The target is a HicB-like antitoxin of toxin-antitoxin system domain-containing protein from Candidatus Curtissbacteria.

Target sequence: MKFVSDQYTFRVIFESDEGGYHAYVPVLVGCHTWGKTLEEVRENIREAIKSHVGSLIKDGQKVPAEIGFEGLEIFSANELQSPRA

Starting nanobody, numbered sequentially along the chain: QVQLQESGGGLVQAGGSLRLSCATSTHLSGGYYMAWFRQAPGKEREFVAVLSWSGRYTDYANSVKNRFTISRDNAKNTVYLQMNSLKPEDTAVYYCAATDGYLSLAFDRDYDNWGQGTQVTVSS

Structure prediction before any mutation:
Amino acid sequence: MKFVSDQYTFRVIFESDEGGYHAYVPVLVGCHTWGKTLEEVRENIREAIKSHVGSLIKDGQKVPAEIGFEGLEIFSANELQSPRA
Amino acid sequence: QVQLQESGGGLVQAGGSLRLSCATSTHLSGGYYMAWFRQAPGKEREFVAVLSWSGRYTDYANSVKNRFTISRDNAKNTVYLQMNSLKPEDTAVYYCAATDGYLSLAFDRDYDNWGQGTQVTVSS
């Protein structure tokens, strides 16, 4: 398969794990890495994504696309104090 | 250098269960990942499952999801593959693999430490 866009987006989940950080890419099965610092794990997951996508293309498989989006919703403590119906 | 030794392979009827073990030569750190791969006759070695050494993160090939479970026993330096609802197409040599690299972990080229393999044969 060939690329069909000039940009690709992948959601990455970063979490603390055993004295460092774990990262993974939900739409890329098996795309996981670890790093001692946030800077390291961010660099590592970028390399892991490139390697994973390269292997998918080499094997003639489709590169998964994100079909949703994420947002952050911010509330003040005041907004959360009162029960409402 | 990590040495890996698989055990627990054998002959099993379709629909049956089997648990594979992989002993590691040393206690590994949080930067290591352990995986199972398998190779059927005449086919390329394919990804089955991966586990972070913490045990917190797992992932599975779609063909085995919900039938196989990867886990570990930290006290024994051992990783397991519990295989349930086995099918004839699960027949293969199963390999344990390990890496502390930063590649994707889904491909055999991502791993630099391998066991010698254990045969699983599922008869119909």
């Amino acid at each position: 398969m060939k690329f069909v866009s000039d940009q690709y987006t992948f959601r990455v989940i970063f979490e603390s794990d055993e004295g460092g950080y774990h990262a993974y890419v939900p739409v890329l099965v098996g795309c996981h890495t670890w790093g001692k610092t946030l800077e390291e794990v961010r660099e590592n997951i970028r390399e892991a994504i490139k390697s994973h996508v390269g292997s998918l293309i080499k094997d003639g498989q489709k590169v998964p696309a994100e079909i949703g989006f994420e947002g952050l919703e911010i509330f003040s403590a005041n907004e959360l104090q009162s029960p409402r119906a | 250098q990590v040495q890996l030794q698989e055990s627990g392979g054998g002959l099993v009827q379709a629909g049956g269960s089997l648990r594979l073990s992989c002993a590691t030569s040393t206690h590994l750190s949080g930067g290591y990942y352990m995986a199972w791969f398998r190779q059927a006759p005449g086919k390329e070695r394919e990804f089955v499952a991966v586990l972070s050494w913490s045990g917190r993160y797992t992932d599975y090939a779609n063909s085995v999801k919900n039938r196989f479970t990867i886990s570990r026993d930290n006290a024994k330096n051992t990783v397991y593959l519990q295989m349930n609802s086995l099918k004839p197409e699960d027949t293969a040599v199963y390999y344990c693999a390990a890496t502390d690299g930063y590649l994707s972990l889904a491909f055999d080229r991502d791993y630099d430490n391998w066991g010698q393999g254990t045969q699983v044969t599922v008869s119909s």

All structures and effects described here are model predictions, untested by experiment.

The first variant combines Y57R in CDR2 with Y102P in CDR3. The binder's Y57 hydrogen-bonds to target E15 and lies against D17, H22 and Y24, while Y102 rests on N44 and E47 in a target helix. The calculation disfavors the pair, leaving the starting design as the incumbent, the best so far. R57 forms a salt bridge with E15 but gives up D17, and P102 reaches only N44. Either loss of ring contact could be responsible.

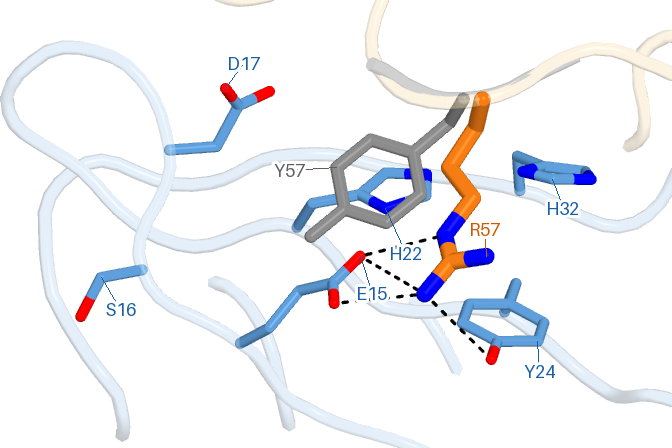
Y57R near target E15, D17, H22 and Y24, with the old side chain in gray, the new one in orange and target residues in blue. Dashes in these pictures mark polar contacts in a single prediction; some don't hold up in repeat predictions, and the text doesn't count them.

F107L and R109I both alter CDR3. F107 sits against target H52 and S55, and R109 hydrogen-bonds to S55, close to the like charge of K58. Together they are predicted to impair binding and are dropped. The model cannot place this variant reliably, so there are no new contacts to interpret.

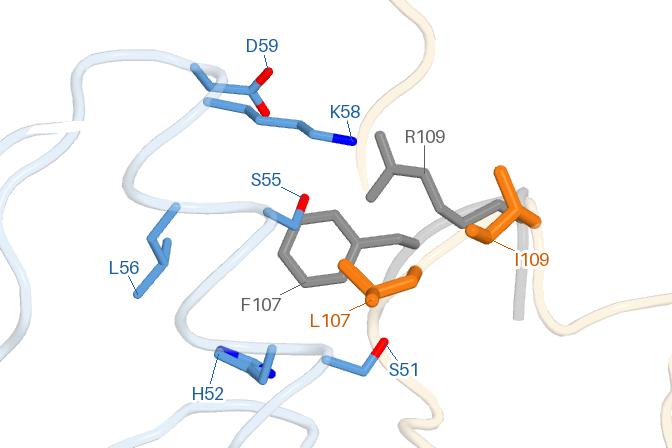
F107L and R109I beside target H52, S55 and K58.

Y33F removes a hydroxyl from CDR1. The tyrosine nestles among target H22, H32, T33 and W34, with hydrogen bonds to H22 and the T33 backbone. This mutation is predicted to stabilize the complex, and the variant becomes the incumbent. F33 keeps the same neighbors without either hydrogen bond. The ring appears to be what counts in this largely aromatic patch, where the bonds may not repay the cost of stripping water from a hydroxyl.

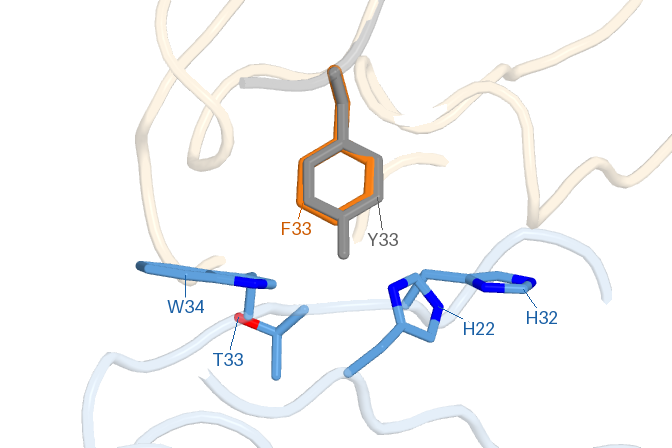
Y33F among target H22, H32, T33 and W34.

Y102R replaces a CDR3 tyrosine that now touches only target N44. The calculation is essentially indifferent, and the incumbent stays. R102 retains N44 and adds a hydrogen bond to the backbone of target W34, perhaps an even trade for the ring.

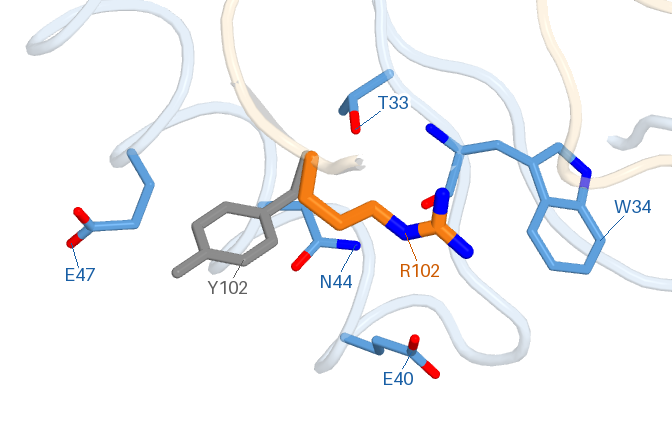
Y102R near target W34 and N44.

S52D in CDR2 comes with L105A in CDR3. The binder's S52 only grazes target H22, while L105 leans on target H32 and makes a main-chain hydrogen bond with target G30. The variant is strongly disfavored and is set aside. D52 lands near the like charge of target D17, and the binder's S54 and Y57 both lose hold of D17. A105 gains a backbone bond to H32 but no longer packs against it. Repulsion and lost packing are both plausible causes.

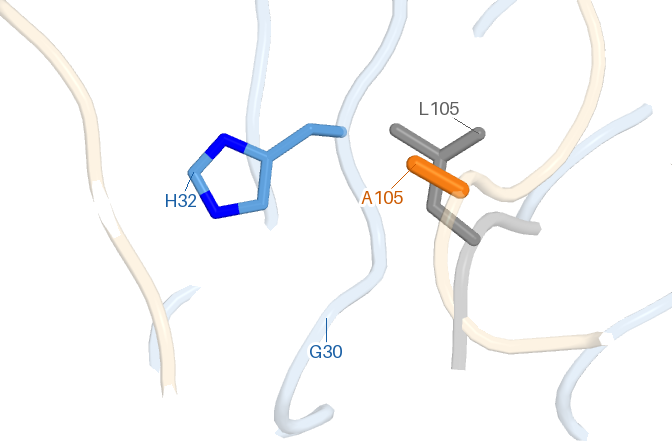
L105A beside target G30 and H32.

F33Y restores the CDR1 hydroxyl on the ring lying among target H22, H32, T33 and W34, and Y102N shortens the residue touching target N44. The prediction is a large destabilization of the complex, so the incumbent holds. Y33 recovers its hydrogen bonds, while N102 merely brushes T33 and N44. Undoing Y33F probably explains part of the loss, and asparagine may be too short to sit well on the helix.

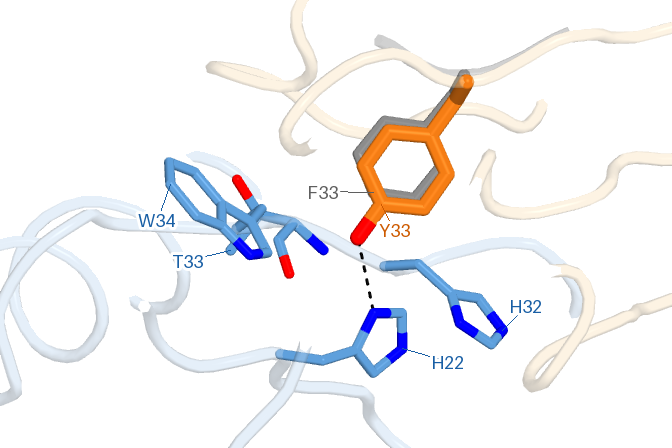
F33Y among target H22, H32, T33 and W34.

S52Y and S104W exchange two serines for aromatics. The binder's S52 in CDR2 scarcely meets target H22, whereas S104 in CDR3 sits against target H52 and hydrogen-bonds to it. Binding is predicted to be severely impaired, and neither mutation is kept. Y52 contacts target H22, H32 and G30, and W104 lies on H32 and T33 instead of H52. Meanwhile the binder's F33 loses T33 and W34, suggesting that the added bulk crowds an already occupied surface.

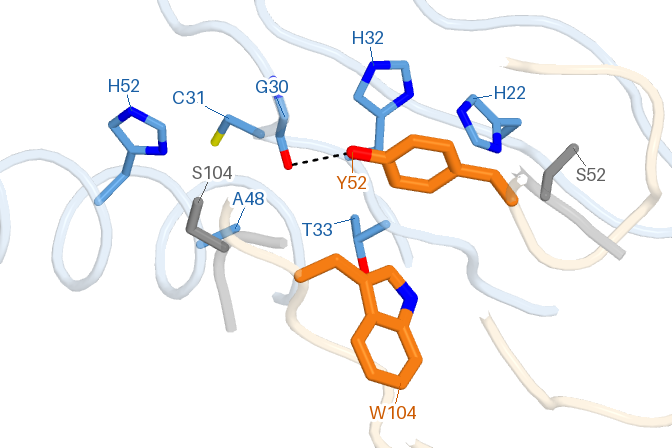
S52Y and S104W near target H22, G30, H32, T33 and H52.

G30S in CDR1 is paired with a second try of Y102R. The binder's G30 has only glancing contact with target E18 and W34, and Y102 touches target N44. The calculation favors this variant, and both mutations enter the incumbent. S30 settles against W34, the binder's W53 picks up E18, and R102 again bonds to the W34 backbone. Since Y102R alone makes little difference, the gain probably comes from the serine, by itself or in concert with the arginine.

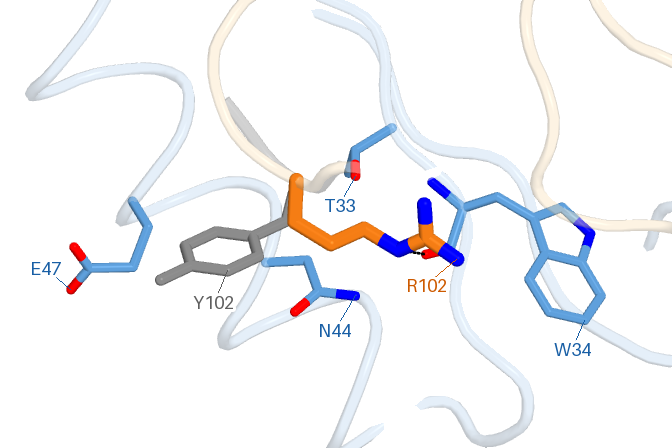
Y102R with target T33, W34, N44 and E47.

S30E and F107H change the CDR1 residue on target W34 and the CDR3 ring that now spans target H52, S55 and L56. They are predicted to destabilize the complex and are not retained. E30 stays on W34 and forms a salt bridge with target K36, but H107 keeps only S55, and the binder's W53 leaves E18. The new ion pair may not make up for the lost packing.

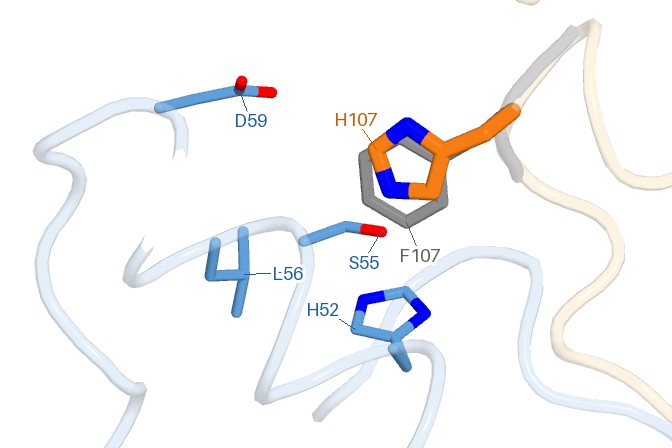
F107H facing target H52, S55 and L56.

L103P and R109K both fall in CDR3. L103 rests on target S51, and R109 makes a hydrogen bond to target S55 and a salt bridge with target D59. The pair is disfavored, leaving the incumbent in place. P103 still touches S51 and K109 bonds to S51 and S55, but the salt bridge is gone and the binder's R102 slips off N44. The missing ion pair or a loop constrained by proline could account for this.

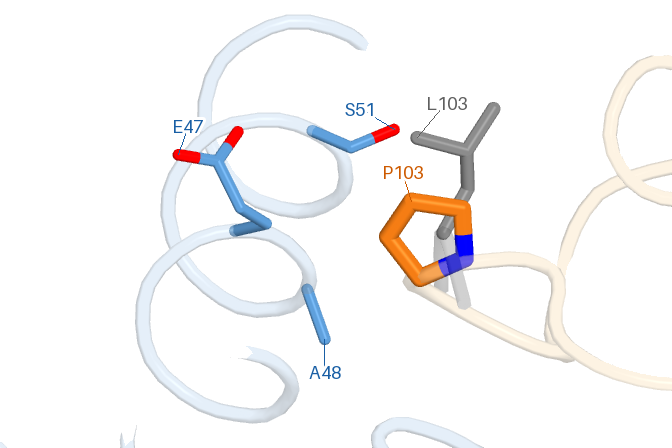
L103P near target E47, A48 and S51.

R56N changes a CDR2 residue bonded to the backbone of target S16, while F107S replaces the ring on target H52, S55 and L56. This combination is predicted to impair binding and is discarded. N56 finds a hydrogen bond to D17 instead, and S107 hardly reaches S55. Uncovering the helix is a likely cost, although the two effects are not separated.

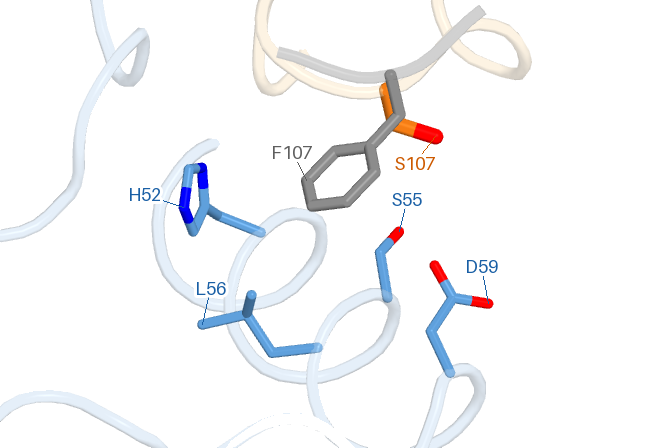
F107S facing target H52, S55 and L56.

Y57R returns, this time alone, replacing the CDR2 tyrosine that bonds to target E15 and covers D17, H22 and Y24. The calculation disfavors it heavily, and the tyrosine stays. R57 makes a salt bridge with E15 and a hydrogen bond to Y24, and still touches H22, yet no longer packs on E15 or D17. Despite the nearby acids, this strand surface seems to suit a broad, flat ring better than a flexible positive charge.

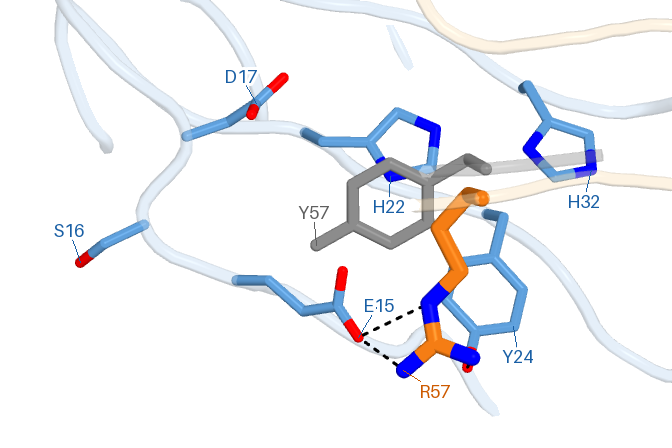
Y57R near target E15, D17, H22 and Y24.

L103F puts a ring in place of the CDR3 leucine on target S51. Predicted binding is about unchanged, so the leucine remains. F103 also touches just S51, and its extra surface apparently finds nothing more to cover.

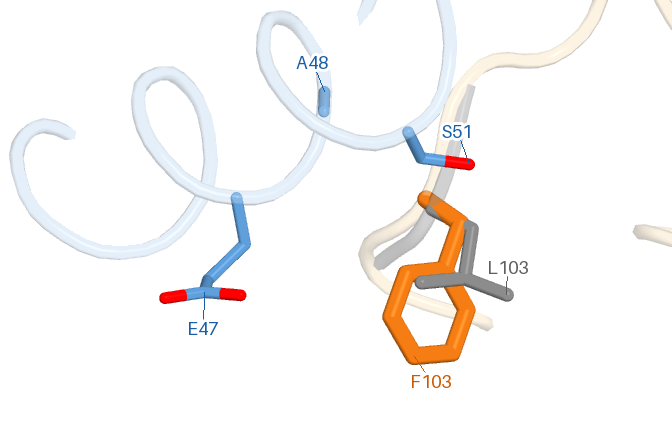
L103F beside target E47, A48 and S51.

S104A removes the CDR3 hydroxyl that hydrogen-bonds to target H52. It is predicted to destabilize the complex and is not adopted. A104 fits against target A48 and H52 without the bond, and the binder's R102 and L103 lose N44 and S51, respectively. Unlike the hydroxyl at binder position 33, this one seems useful, perhaps holding the loop against the helix.

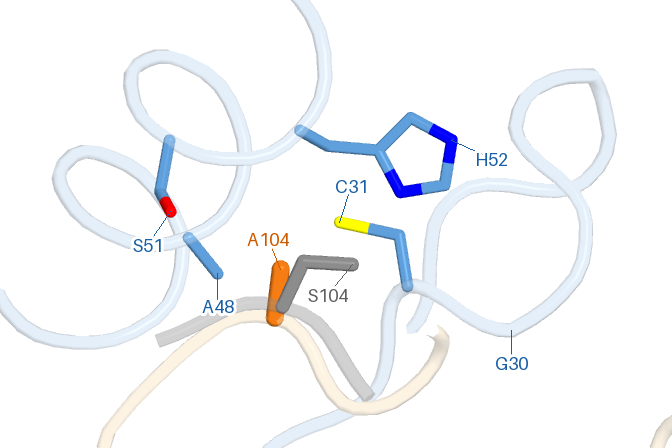
S104A near target A48, S51 and H52.

S30L in CDR1 accompanies L105K in CDR3. S30 touches target W34, while L105 lies on target H32 and shares a backbone hydrogen bond with target G30. The variant is predicted to improve binding and takes over as the incumbent. L30 covers both E18 and W34, although the binder's W53 releases E18. K105 preserves the leucine's contacts and adds a hydrogen bond to the H32 backbone, and binder residues 102 and 103 now reach target E47. Lysine's long stem can pack while its tip offers a polar group, but either mutation could be behind the gain.

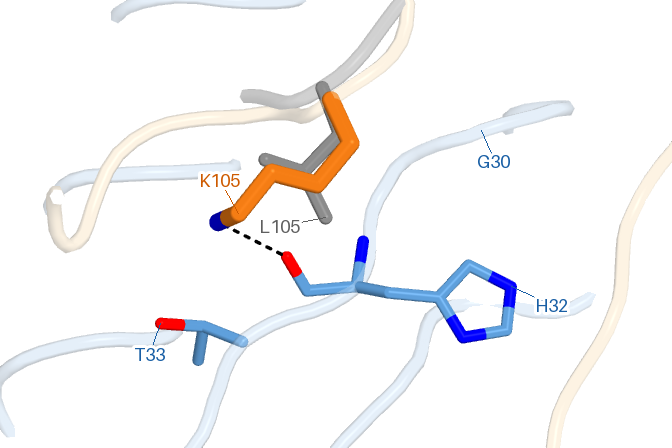
L105K beside target G30, H32 and T33.

R102Y reverts the CDR3 arginine, which now lies on target N44 and E47 and bonds to T33 through its backbone. No appreciable change in stability is predicted, and the incumbent keeps its arginine. Y102 makes the same contacts, suggesting that reach matters more here than charge.

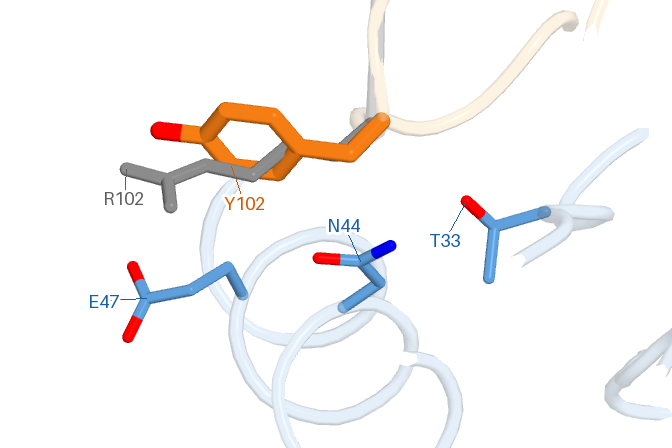
R102Y near target T33, N44 and E47.

G31V enlarges a CDR1 glycine that skims target W34, and F107W enlarges the ring on target H52, S55 and L56. The calculation strongly disfavors the result, and both are dropped. W107 keeps the same partners, but V31 makes no lasting contact, and the binder's L30, F33 and R102 lose E18, W34 and E47, respectively. A branched residue in place of glycine may distort CDR1, though the tryptophan could also shift the binder.

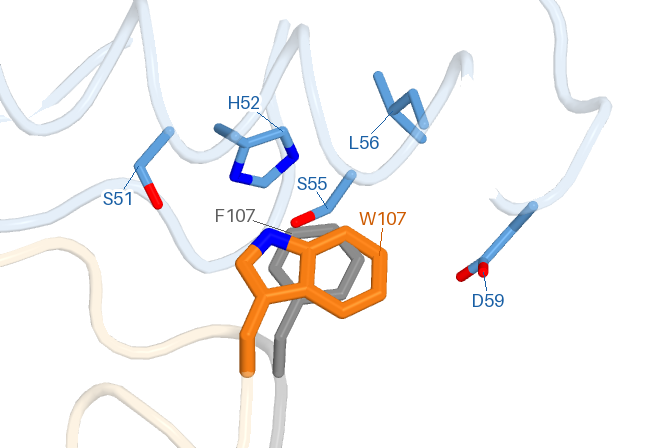
F107W facing target H52, S55 and L56.

L30Q and L103Y replace the CDR1 leucine on target E18 and W34 and the CDR3 leucine on target E47 and S51. The predicted effect on binding is negligible, and the incumbent stands. Q30 keeps W34, the binder's W53 regains E18, and Y103 matches the leucine's contacts. Both positions seem tolerant, unless opposing effects cancel.

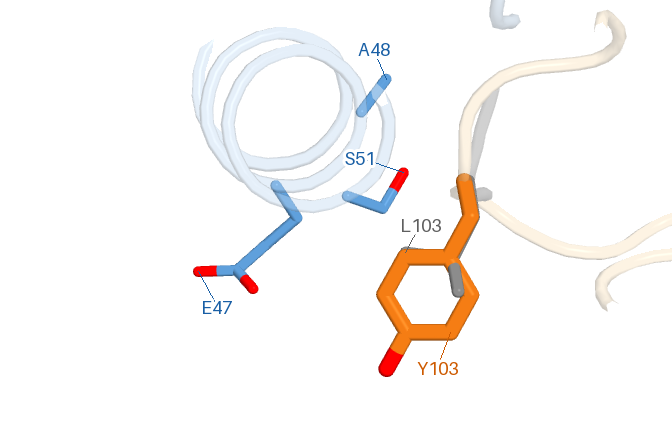
L103Y beside target E47, A48 and S51.

The best design overall is the incumbent produced by S30L and L105K. It differs from the start by G30L, Y33F, Y102R and L105K, has a confidently modelled interface, and is predicted to bind much better.

Final sequence: QVQLQESGGGLVQAGGSLRLSCATSTHLSLGYFMAWFRQAPGKEREFVAVLSWSGRYTDYANSVKNRFTISRDNAKNTVYLQMNSLKPEDTAVYYCAATDGRLSKAFDRDYDNWGQGTQVTVSS

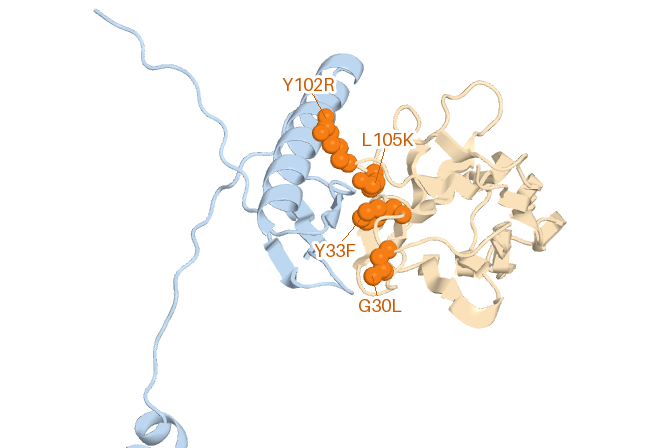
The final complex, with the target in pale blue, the binder in pale orange and the side chains that differ from the start as orange spheres.

Against this target, the predictions favor aromatic rings on the strands: phenylalanine at binder position 33, among target H22, H32, T33 and W34, and tyrosine at 57, across E15, D17, H22 and Y24. Position 30 appears to benefit from a side chain that reaches target W34. The binder's S54, R56 and D59 supply hydrogen bonds nearby, though none is tested alone.

In CDR3, the predictions favor serine at 104 for its bond to target H52. The best design also has a long side chain at 105 along target H32, phenylalanine at 107 over target H52, S55 and L56, and arginine at 109 paired with target D59. Every replacement at those last two positions fares worse, but always alongside another mutation. Position 102 accepts arginine or tyrosine, and 103 accepts leucine or an aromatic.

The clearest things to avoid are trading the ring at binder position 57 for arginine, adding a hydroxyl at 33 and removing the one at 104. On the weaker evidence of paired mutations, the predictions also argue against acid or bulk at 52, tryptophan at 104, valine at 31, proline at 102 or 103, and short side chains at 102 and 105. A new salt bridge or hydrogen bond is no guarantee of a predicted gain when existing packing is lost.